The target is a bacterial DUF2442 domain-containing protein.

Target sequence: MNPRVIKVQPNQDYTLTLVFTNGEVHMFDVKPYLHSGIFQELQDIPTFQAVKPILGSIQWQTGQDLCPDTLYLDSVLCSSVP

Starting nanobody (VHH), numbered sequentially along the chain: EVQLQESGGGLVQAGGSLRLSCAASGSIARKNIKGWYRQAPGKQREVVAVIDNGGDANYVDSVKGRFTISRDNAKNTVYLQMNSLKPEDTAVYYCNVLQLGRGIYEEWGKGTLVTVSS

The predicted pose of the binder on its target:
């Protein structure tokens, strides 16, 4: 089972800094999603910034969420646990 | 340069409580996430609790309802109140500061041992 998200920090460039339960810190790029369905609402920066961790994944205040495996597998490692 | 010093570890019986403290020396970027991690013998280090600037805290499921993370910005200190301790909580506990400015910078304490006897 892949690590789950425990903290999310939205950045100004449609990327997210994610802290996972194994202590890894990743960057996830949301830009590929911004043209699809309900994710189009996230193009508004204040809306993009309104994201919280939920049940091992993330959810925006407007209701969009992502699969927790997608968040881990499609993100880039920025810092690992020693 | 930031240095982190943990204190408050020790030996406690199951059902007991401990309070860990982590004092930071030096300047920390305004945007930061502070946290407590633990490493049990033969296991990898894992997150226990994290807290952001606004005081929003998140916990691993195994400690929810039993552990509380808090921060005192005036003392540059983060705490972990551990209640209803179980033998499974036995680990070295590490303080962590993740600075989120122009780059991502991470500092770790040296750790404090918590032993929970049955």
């Amino acid at each position: 089972m892949n690590p789950r998200v425990i903290k999310v920090q939205p950045n100004q460039d449609y990327t997210l800094t994610l802290v996972f339960t194994n202590g890894e810190v990743h960057m996830f790029d949301v830009k590929p999603y911004l043209h699809s369905g309900i994710f189009q609402e996230l193009q508004d920066i204040p809306t993009f910034q309104a994201v919280k961790p939920i049940l091992g994944s993330i959810q925006w205040q407007t209701g969009q969420d992502l699969c927790p495996d997608t968040l881990y597998l499609d993100s880039v490692l920025c810092s690992s646990v020693p | 340069e930031v240095q982190l010093q943990e204190s408050g570890g020790g030996l406690v019986q199951a059902g007991g409580s401990l309070r860990l403290s982590c004092a930071a020396s030096g300047s920390i970027a305004r945007k930061n996430i502070k946290g407590w991690y633990r490493q049990a013998p033969g296991k990898q280090r894992e997150v226990v609790a994290v807290i952001d600037n606004g005081g929003d805290a998140n916990y691993v499921d195994s400690v929810k309802g039993r552990f509380t993370i808090s921060r005192d910005n005036a003392k540059n200190t983060v705490y972990l109140q551990m209640n209803s301790l179980k033998p499974e909580d036995t680990a070295v506990y590490y303080c962590n500061v993740l600075q989120l400015g122009r780059g991502i910078y991470e500092e770790w304490g040296k750790g404090t041992l918590v032993t929970v006897s049955s």

All structures and binding effects described here are computed predictions, not measurements.

## Design 1: L98->K

With L98->K in CDR3, the baseline, here the starting nanobody, is predicted to remain much the better binder. L98 rests against V25 on a target strand, whereas the lysine variant finds no reliable binding pose. A charge beside this hydrophobic surface is probably costly.

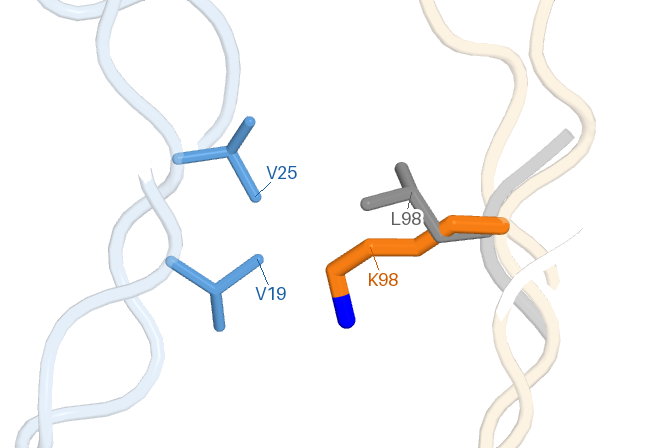
L98->K laid onto the earlier pose, with the old side chain gray, the new one orange and target V19 and V25 blue. Each close-up shows one of several predicted models, with close polar atoms joined by dashes; the text goes by what most predictions agree on, which may be fewer bonds.

## Design 2: N58->V

The N58->V variant, altered in CDR2, is predicted to bind far less tightly than the baseline. N58 lies against target I6 and hydrogen-bonds to target K7. Valine has no polar side-chain group, which may be why the modelled pose becomes uncertain.

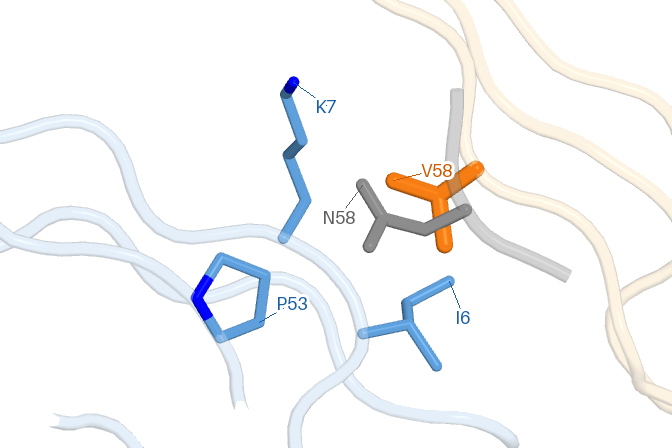
N58->V near target I6, K7 and P53.

## Design 3: Y59->H

Y59->H modifies CDR2, and predicted affinity rises. Tyrosine and histidine alike only graze target I6, so local contacts do not explain the gain. Elsewhere, binder Y37, R45 and L100 now meet target V81, P82 and T17, respectively, suggesting a small adjustment in fit. This design becomes the baseline.

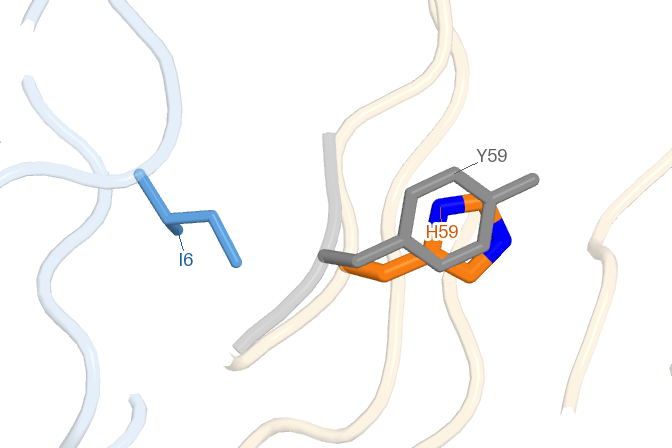
Y59->H beside target I6.

## Design 4: I104->V

I104->V in CDR3 weakens the predicted interaction. The shorter valine still reaches target C78, but framework R45 loses touch with target P82. Trimming the loop's side chain may slightly loosen the fit along the target's C-terminal stretch. I104 stays.

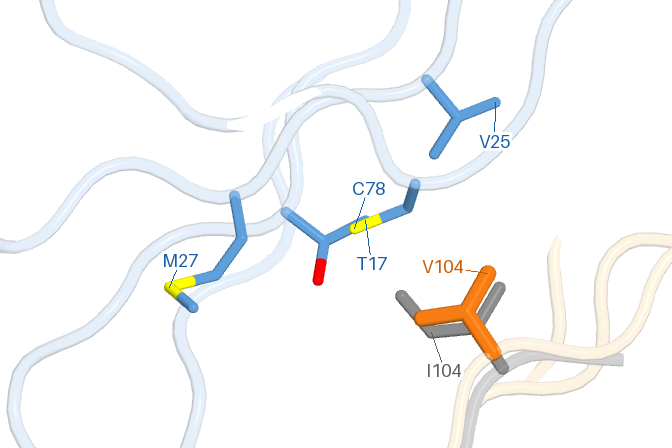
I104->V with target T17, V25, M27 and C78.

## Design 5: K31->L

Judged against the baseline, K31->L in CDR1 greatly diminishes predicted binding. K31 hydrogen-bonds to the backbone of target P10. Leucine has no side-chain donor and makes no lasting contact, and binder R45 again leaves target P82.

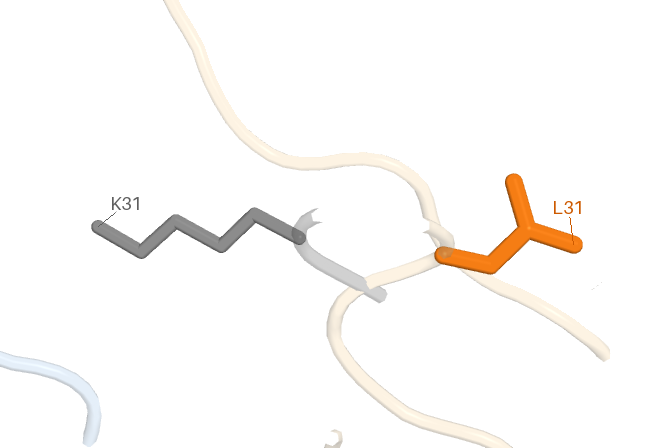
K31->L, with the old binder laid onto the new pose and no target residue close enough to draw.

## Design 6: I33->L and A57->V

The expected effect of I33->L in CDR1 with A57->V in CDR2 is strongly detrimental. I33 sits against target K7 and Q9, while A57 only brushes that lysine. The variant has no dependable pose. Altered branching or added bulk could disturb the fit around target K7, but the mutations cannot be judged separately.

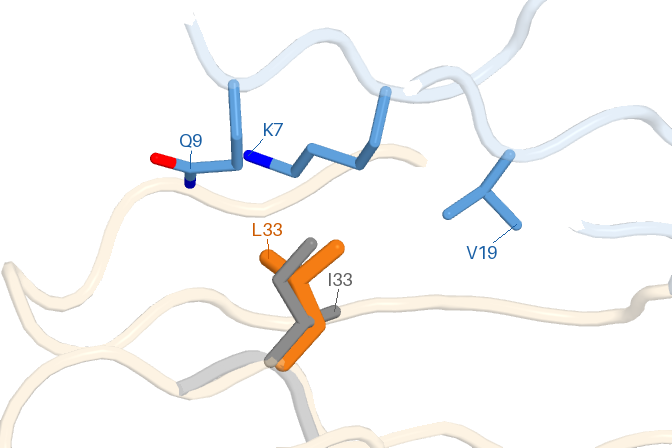
I33->L with target K7, Q9 and V19.

## Design 7: A57->S and L98->F

If A57->S and L98->F go in together, the baseline is predicted to stay far ahead. F98 keeps leucine's contact with target V25 and adds target T17, while S57 loses alanine's faint contact with target K7. Binder V47 also leaves target I6, and binder N58 stops hydrogen-bonding to target K7. These losses plausibly outweigh the ring's extra reach.

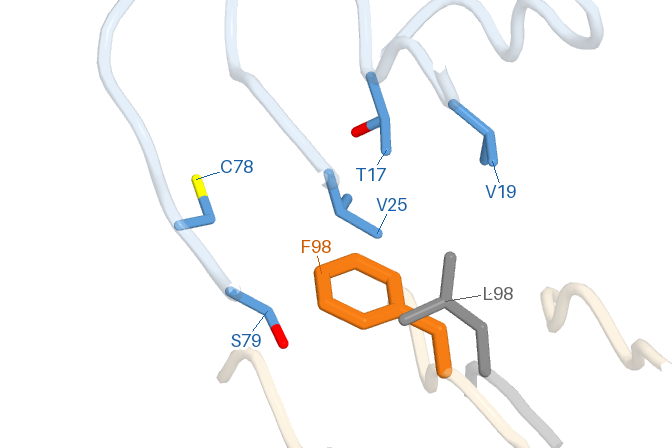
L98->F with target T17, V19, V25, C78 and S79.

## Design 8: K31->F

The K31->F variant is expected to bind much less tightly than the baseline. Phenylalanine cannot replace lysine's hydrogen bond to the target P10 backbone, and it finds no stable contact of its own. Framework Y37 and R45 also part from target V81 and P82, respectively.

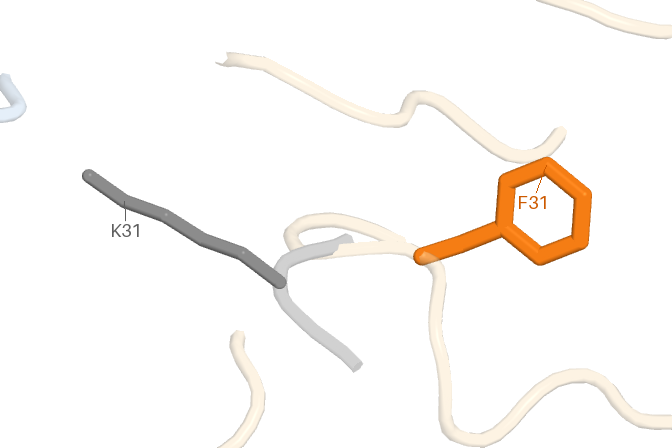
K31->F, with the old binder laid onto the new pose and no target residue within drawing range.

## Design 9: K31->M

With K31->M, predicted affinity falls, though less steeply. Methionine is long and flexible like lysine, yet the bond to target P10 disappears, as does binder Y37's contact with target V81. Shape alone seems insufficient at this position, so K31 stays.

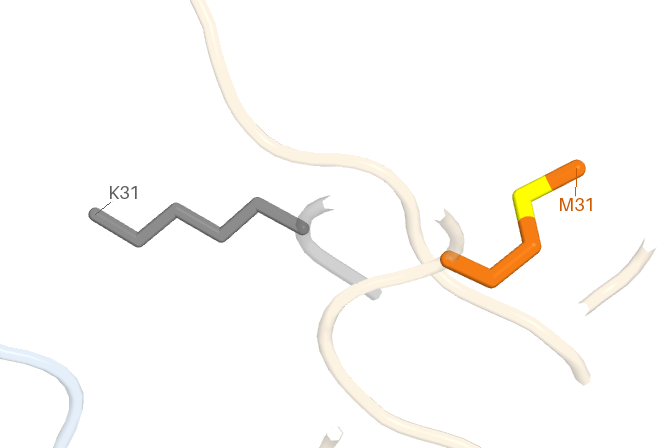
K31->M, with the old binder laid onto the new pose and no target residue near enough to show.

## Design 10: E106->R

E106->R in CDR3 strengthens the modelled interaction. Glutamate hydrogen-bonds to target S79, whereas arginine bonds to the backbone of target G23. Arginine's length and donor groups suit a backbone carbonyl, a partner that glutamate cannot readily use. This design becomes the baseline, carrying H59 and R106.

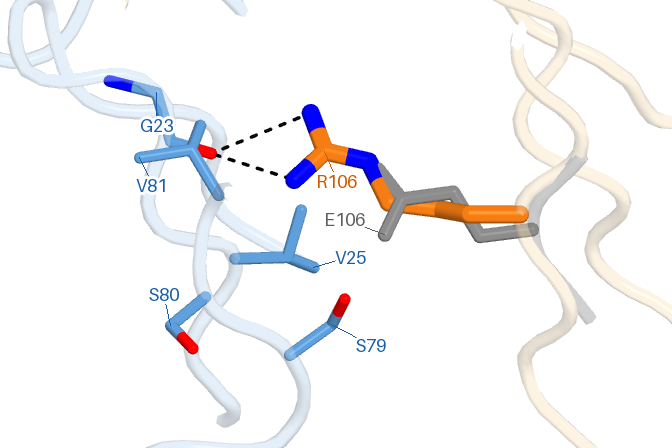
E106->R with target G23, V25, S79, S80 and V81.

## Design 11: L98->F

Compared with the new baseline, L98->F alone reduces predicted binding. The ring again adds target T17 to leucine's contact with target V25, and binder D56 gains a salt bridge to target K7. However, binder I104 loses target V25, suggesting that the ring crowds its neighbour. L98 stays.

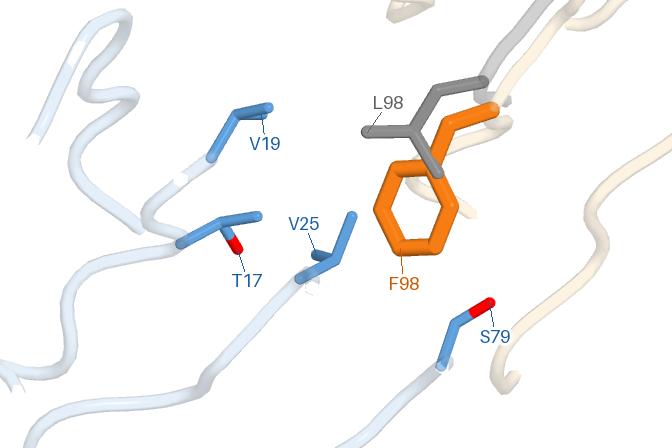
L98->F with target T17, V19, V25 and S79.

## Design 12: I104->V

No clear effect on affinity is expected from I104->V on this baseline. Isoleucine now spans target V25 and C78, and valine keeps only the cysteine. The same mutation was unfavorable before R106 arrived, so its cost appears to depend on context. I104 is retained.

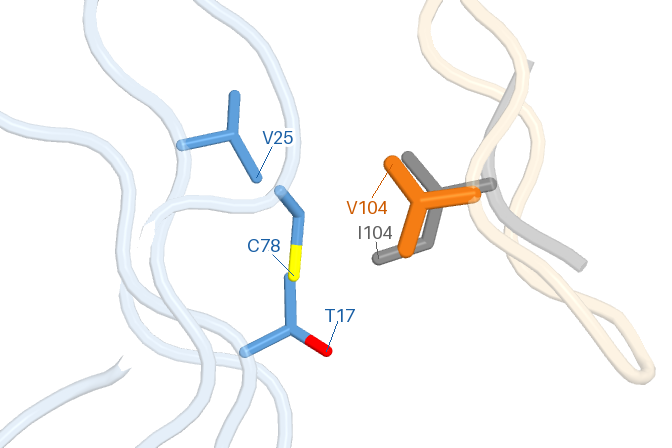
I104->V with target T17, V25 and C78.

## Design 13: N58->D

With N58->D, the binder is predicted to roughly match the baseline. Aspartate preserves the contact with target I6, lies against target K7 and turns the hydrogen bond to that lysine into a salt bridge. Taken with the valine result, this suggests that a polar partner matters here but a charge adds little. N58 stays.

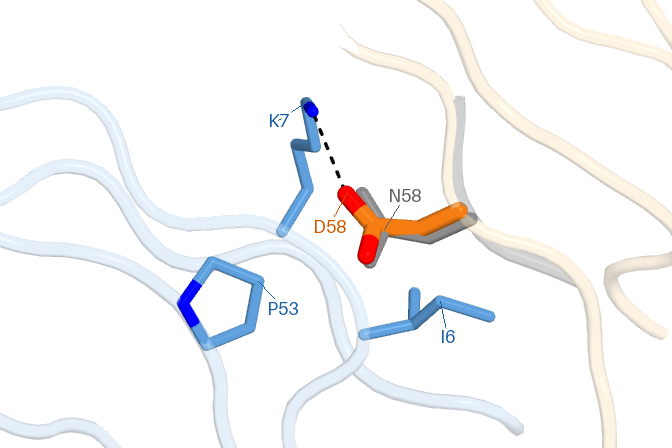
N58->D with target I6, K7 and P53.

## Design 14: I33->D

The I33->D variant binds less tightly than the baseline in the predictions. Aspartate stays against target K7 and forms a salt bridge with it, but gives up target Q9. Meanwhile, that lysine loses its packing with binder V50, its salt bridge with binder D52 and its hydrogen bond to the binder D56 backbone. The new acid seems to compete with existing partners, and it is not kept.

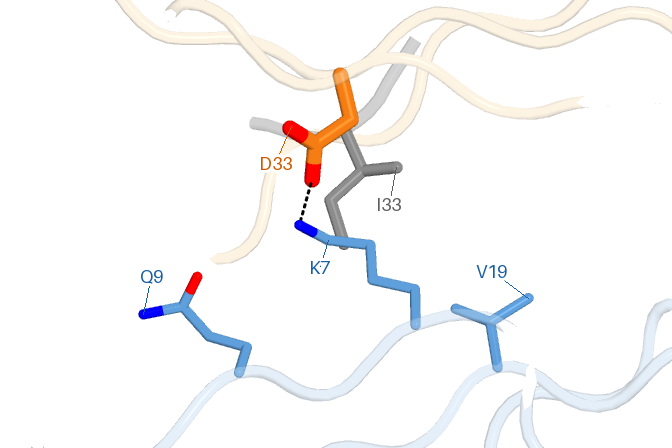
I33->D with target K7, Q9 and V19.

## Design 15: I104->R

I104->R modifies CDR3, and computed affinity drops sharply. Arginine keeps target C78 and hydrogen-bonds to target N11 and T17, but abandons target V25. Binder D56 gains a salt bridge to target K7, while binder I33, Y37 and R45 lose target Q9, V81 and P82, respectively. The new polar bonds apparently fail to repay the lost packing.

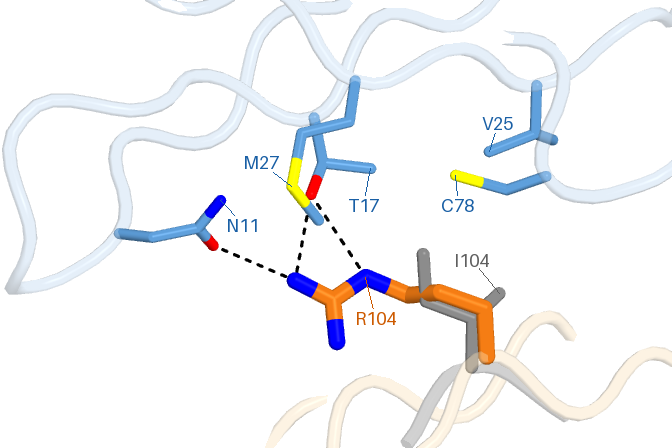
I104->R with target N11, T17, V25, M27 and C78.

## Design 16: L98->V

L98->V greatly weakens the predicted interaction. Valine, like leucine, touches target V25, and the only contact lost is between binder Y37 and target V81. The contacts do not account for so large a drop. L98 stays.

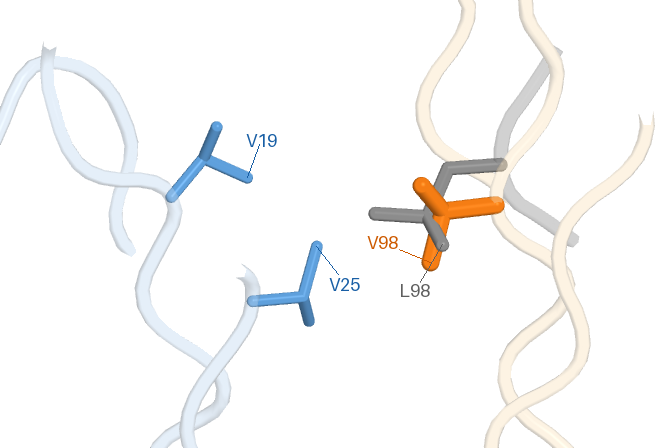
L98->V with target V19 and V25.

## Design 17: K31->R and L98->S

Judged against the baseline, K31->R with L98->S improves predicted binding. By now K31 only skims target Q9 and P10, while L98 still rests on target V25. Neither replacement contacts the target consistently, and binder I33 and L100 both leave target Q9.

The gains appear nearby: binder N32 hydrogen-bonds to target Q9, and the backbones of binder G101 and R102 bond to target T17 and N11, respectively. A small serine may let CDR3 settle differently while arginine preserves CDR1's charge, but neither mutation is tested alone. Both enter the baseline.

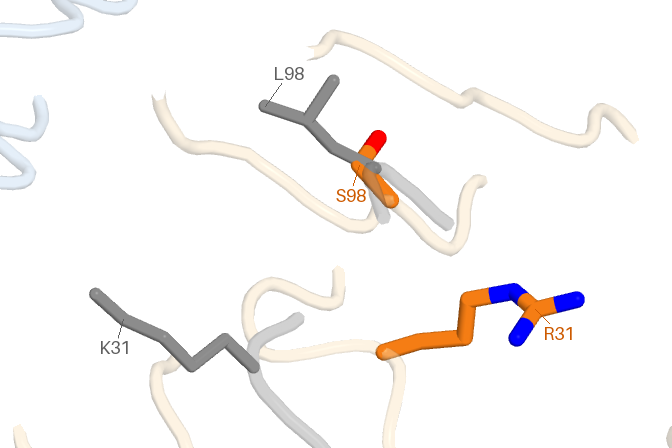
K31->R and L98->S, with the old binder laid onto the new pose and no target residue close enough to draw.

## Design 18: R102->T and I104->Y

The predicted effect of R102->T with I104->Y, both in CDR3, is severely detrimental. R102 lies along target N11 and D13, with a backbone hydrogen bond to the former and a salt bridge to the latter. I104 nestles against target T17, V25 and C78. The variant yields no trustworthy pose, which could reflect the lost charge, the bulky ring or both.

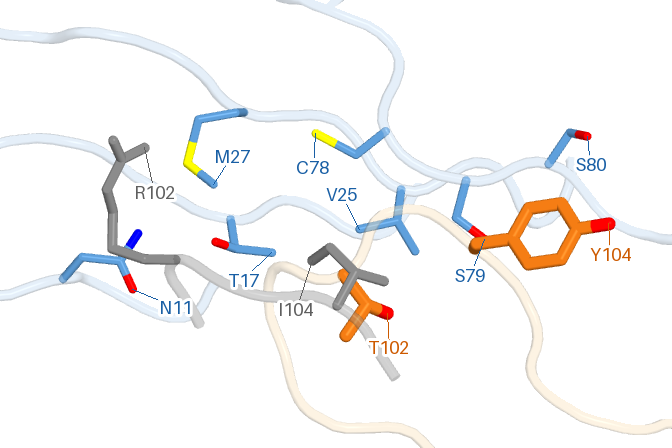
R102->T and I104->Y laid onto the earlier pose, with target N11, T17, V25 and C78 among the residues drawn.

## Design 19: D52->T

If D52->T is made in CDR2, the baseline is expected to be by far the better binder. D52 sits against target K7 and forms a salt bridge with it. Neutral threonine cannot pair with that charge, which probably explains why no convincing pose emerges. D52 stays.

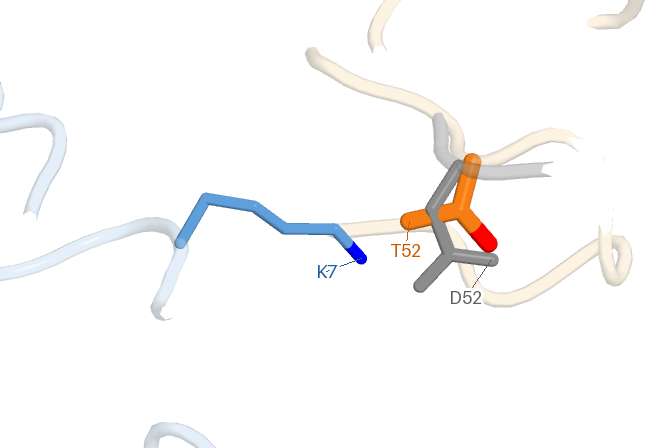
D52->T laid onto the earlier pose, beside target K7.

## Final design

Design 17 is the best overall, carrying K31->R, Y59->H, L98->S and E106->R. It is predicted to bind far better than the starting nanobody, with a confidently modelled interface.

Final sequence: EVQLQESGGGLVQAGGSLRLSCAASGSIARRNIKGWYRQAPGKQREVVAVIDNGGDANHVDSVKGRFTISRDNAKNTVYLQMNSLKPEDTAVYYCNVSQLGRGIYREWGKGTLVTVSS

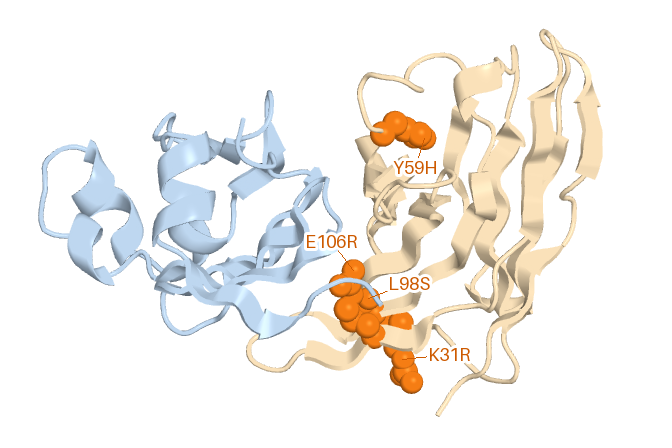
The final complex, with the target pale blue, the binder pale orange and side chains that differ from the start as orange spheres.

## What the target wants

Around target K7, the predictions favor an acid at binder position 52, asparagine or aspartate at 58, and hydrophobic support from I33 and V50. Removing those polar groups or adding a competing acid at 33 is disfavored.

Along the target's strands, they favor a close-lying CDR3. Binder G101 and R102 supply backbone hydrogen bonds, R102 pairs with target D13, and L100 and I104 cover target V25. Position 104 suits a branched aliphatic residue, and 106 suits an arginine reaching target G23 and S79.

The binder's framework also carries the interface. V47 meets target I6 and T21, while Y37, R45 and W108 cover the target's V81 and P82 tail, where contacts often slip in poorer designs. Histidine at binder position 59 is favored despite little direct contact.

The predictions argue against hydrophobic residues at binder position 31, arginine at 104, and lysine, phenylalanine or valine at 98. Serine at 98 is supported only together with R31. A new local contact is not enough if it displaces others, so each mutation is best judged across the whole modelled interface.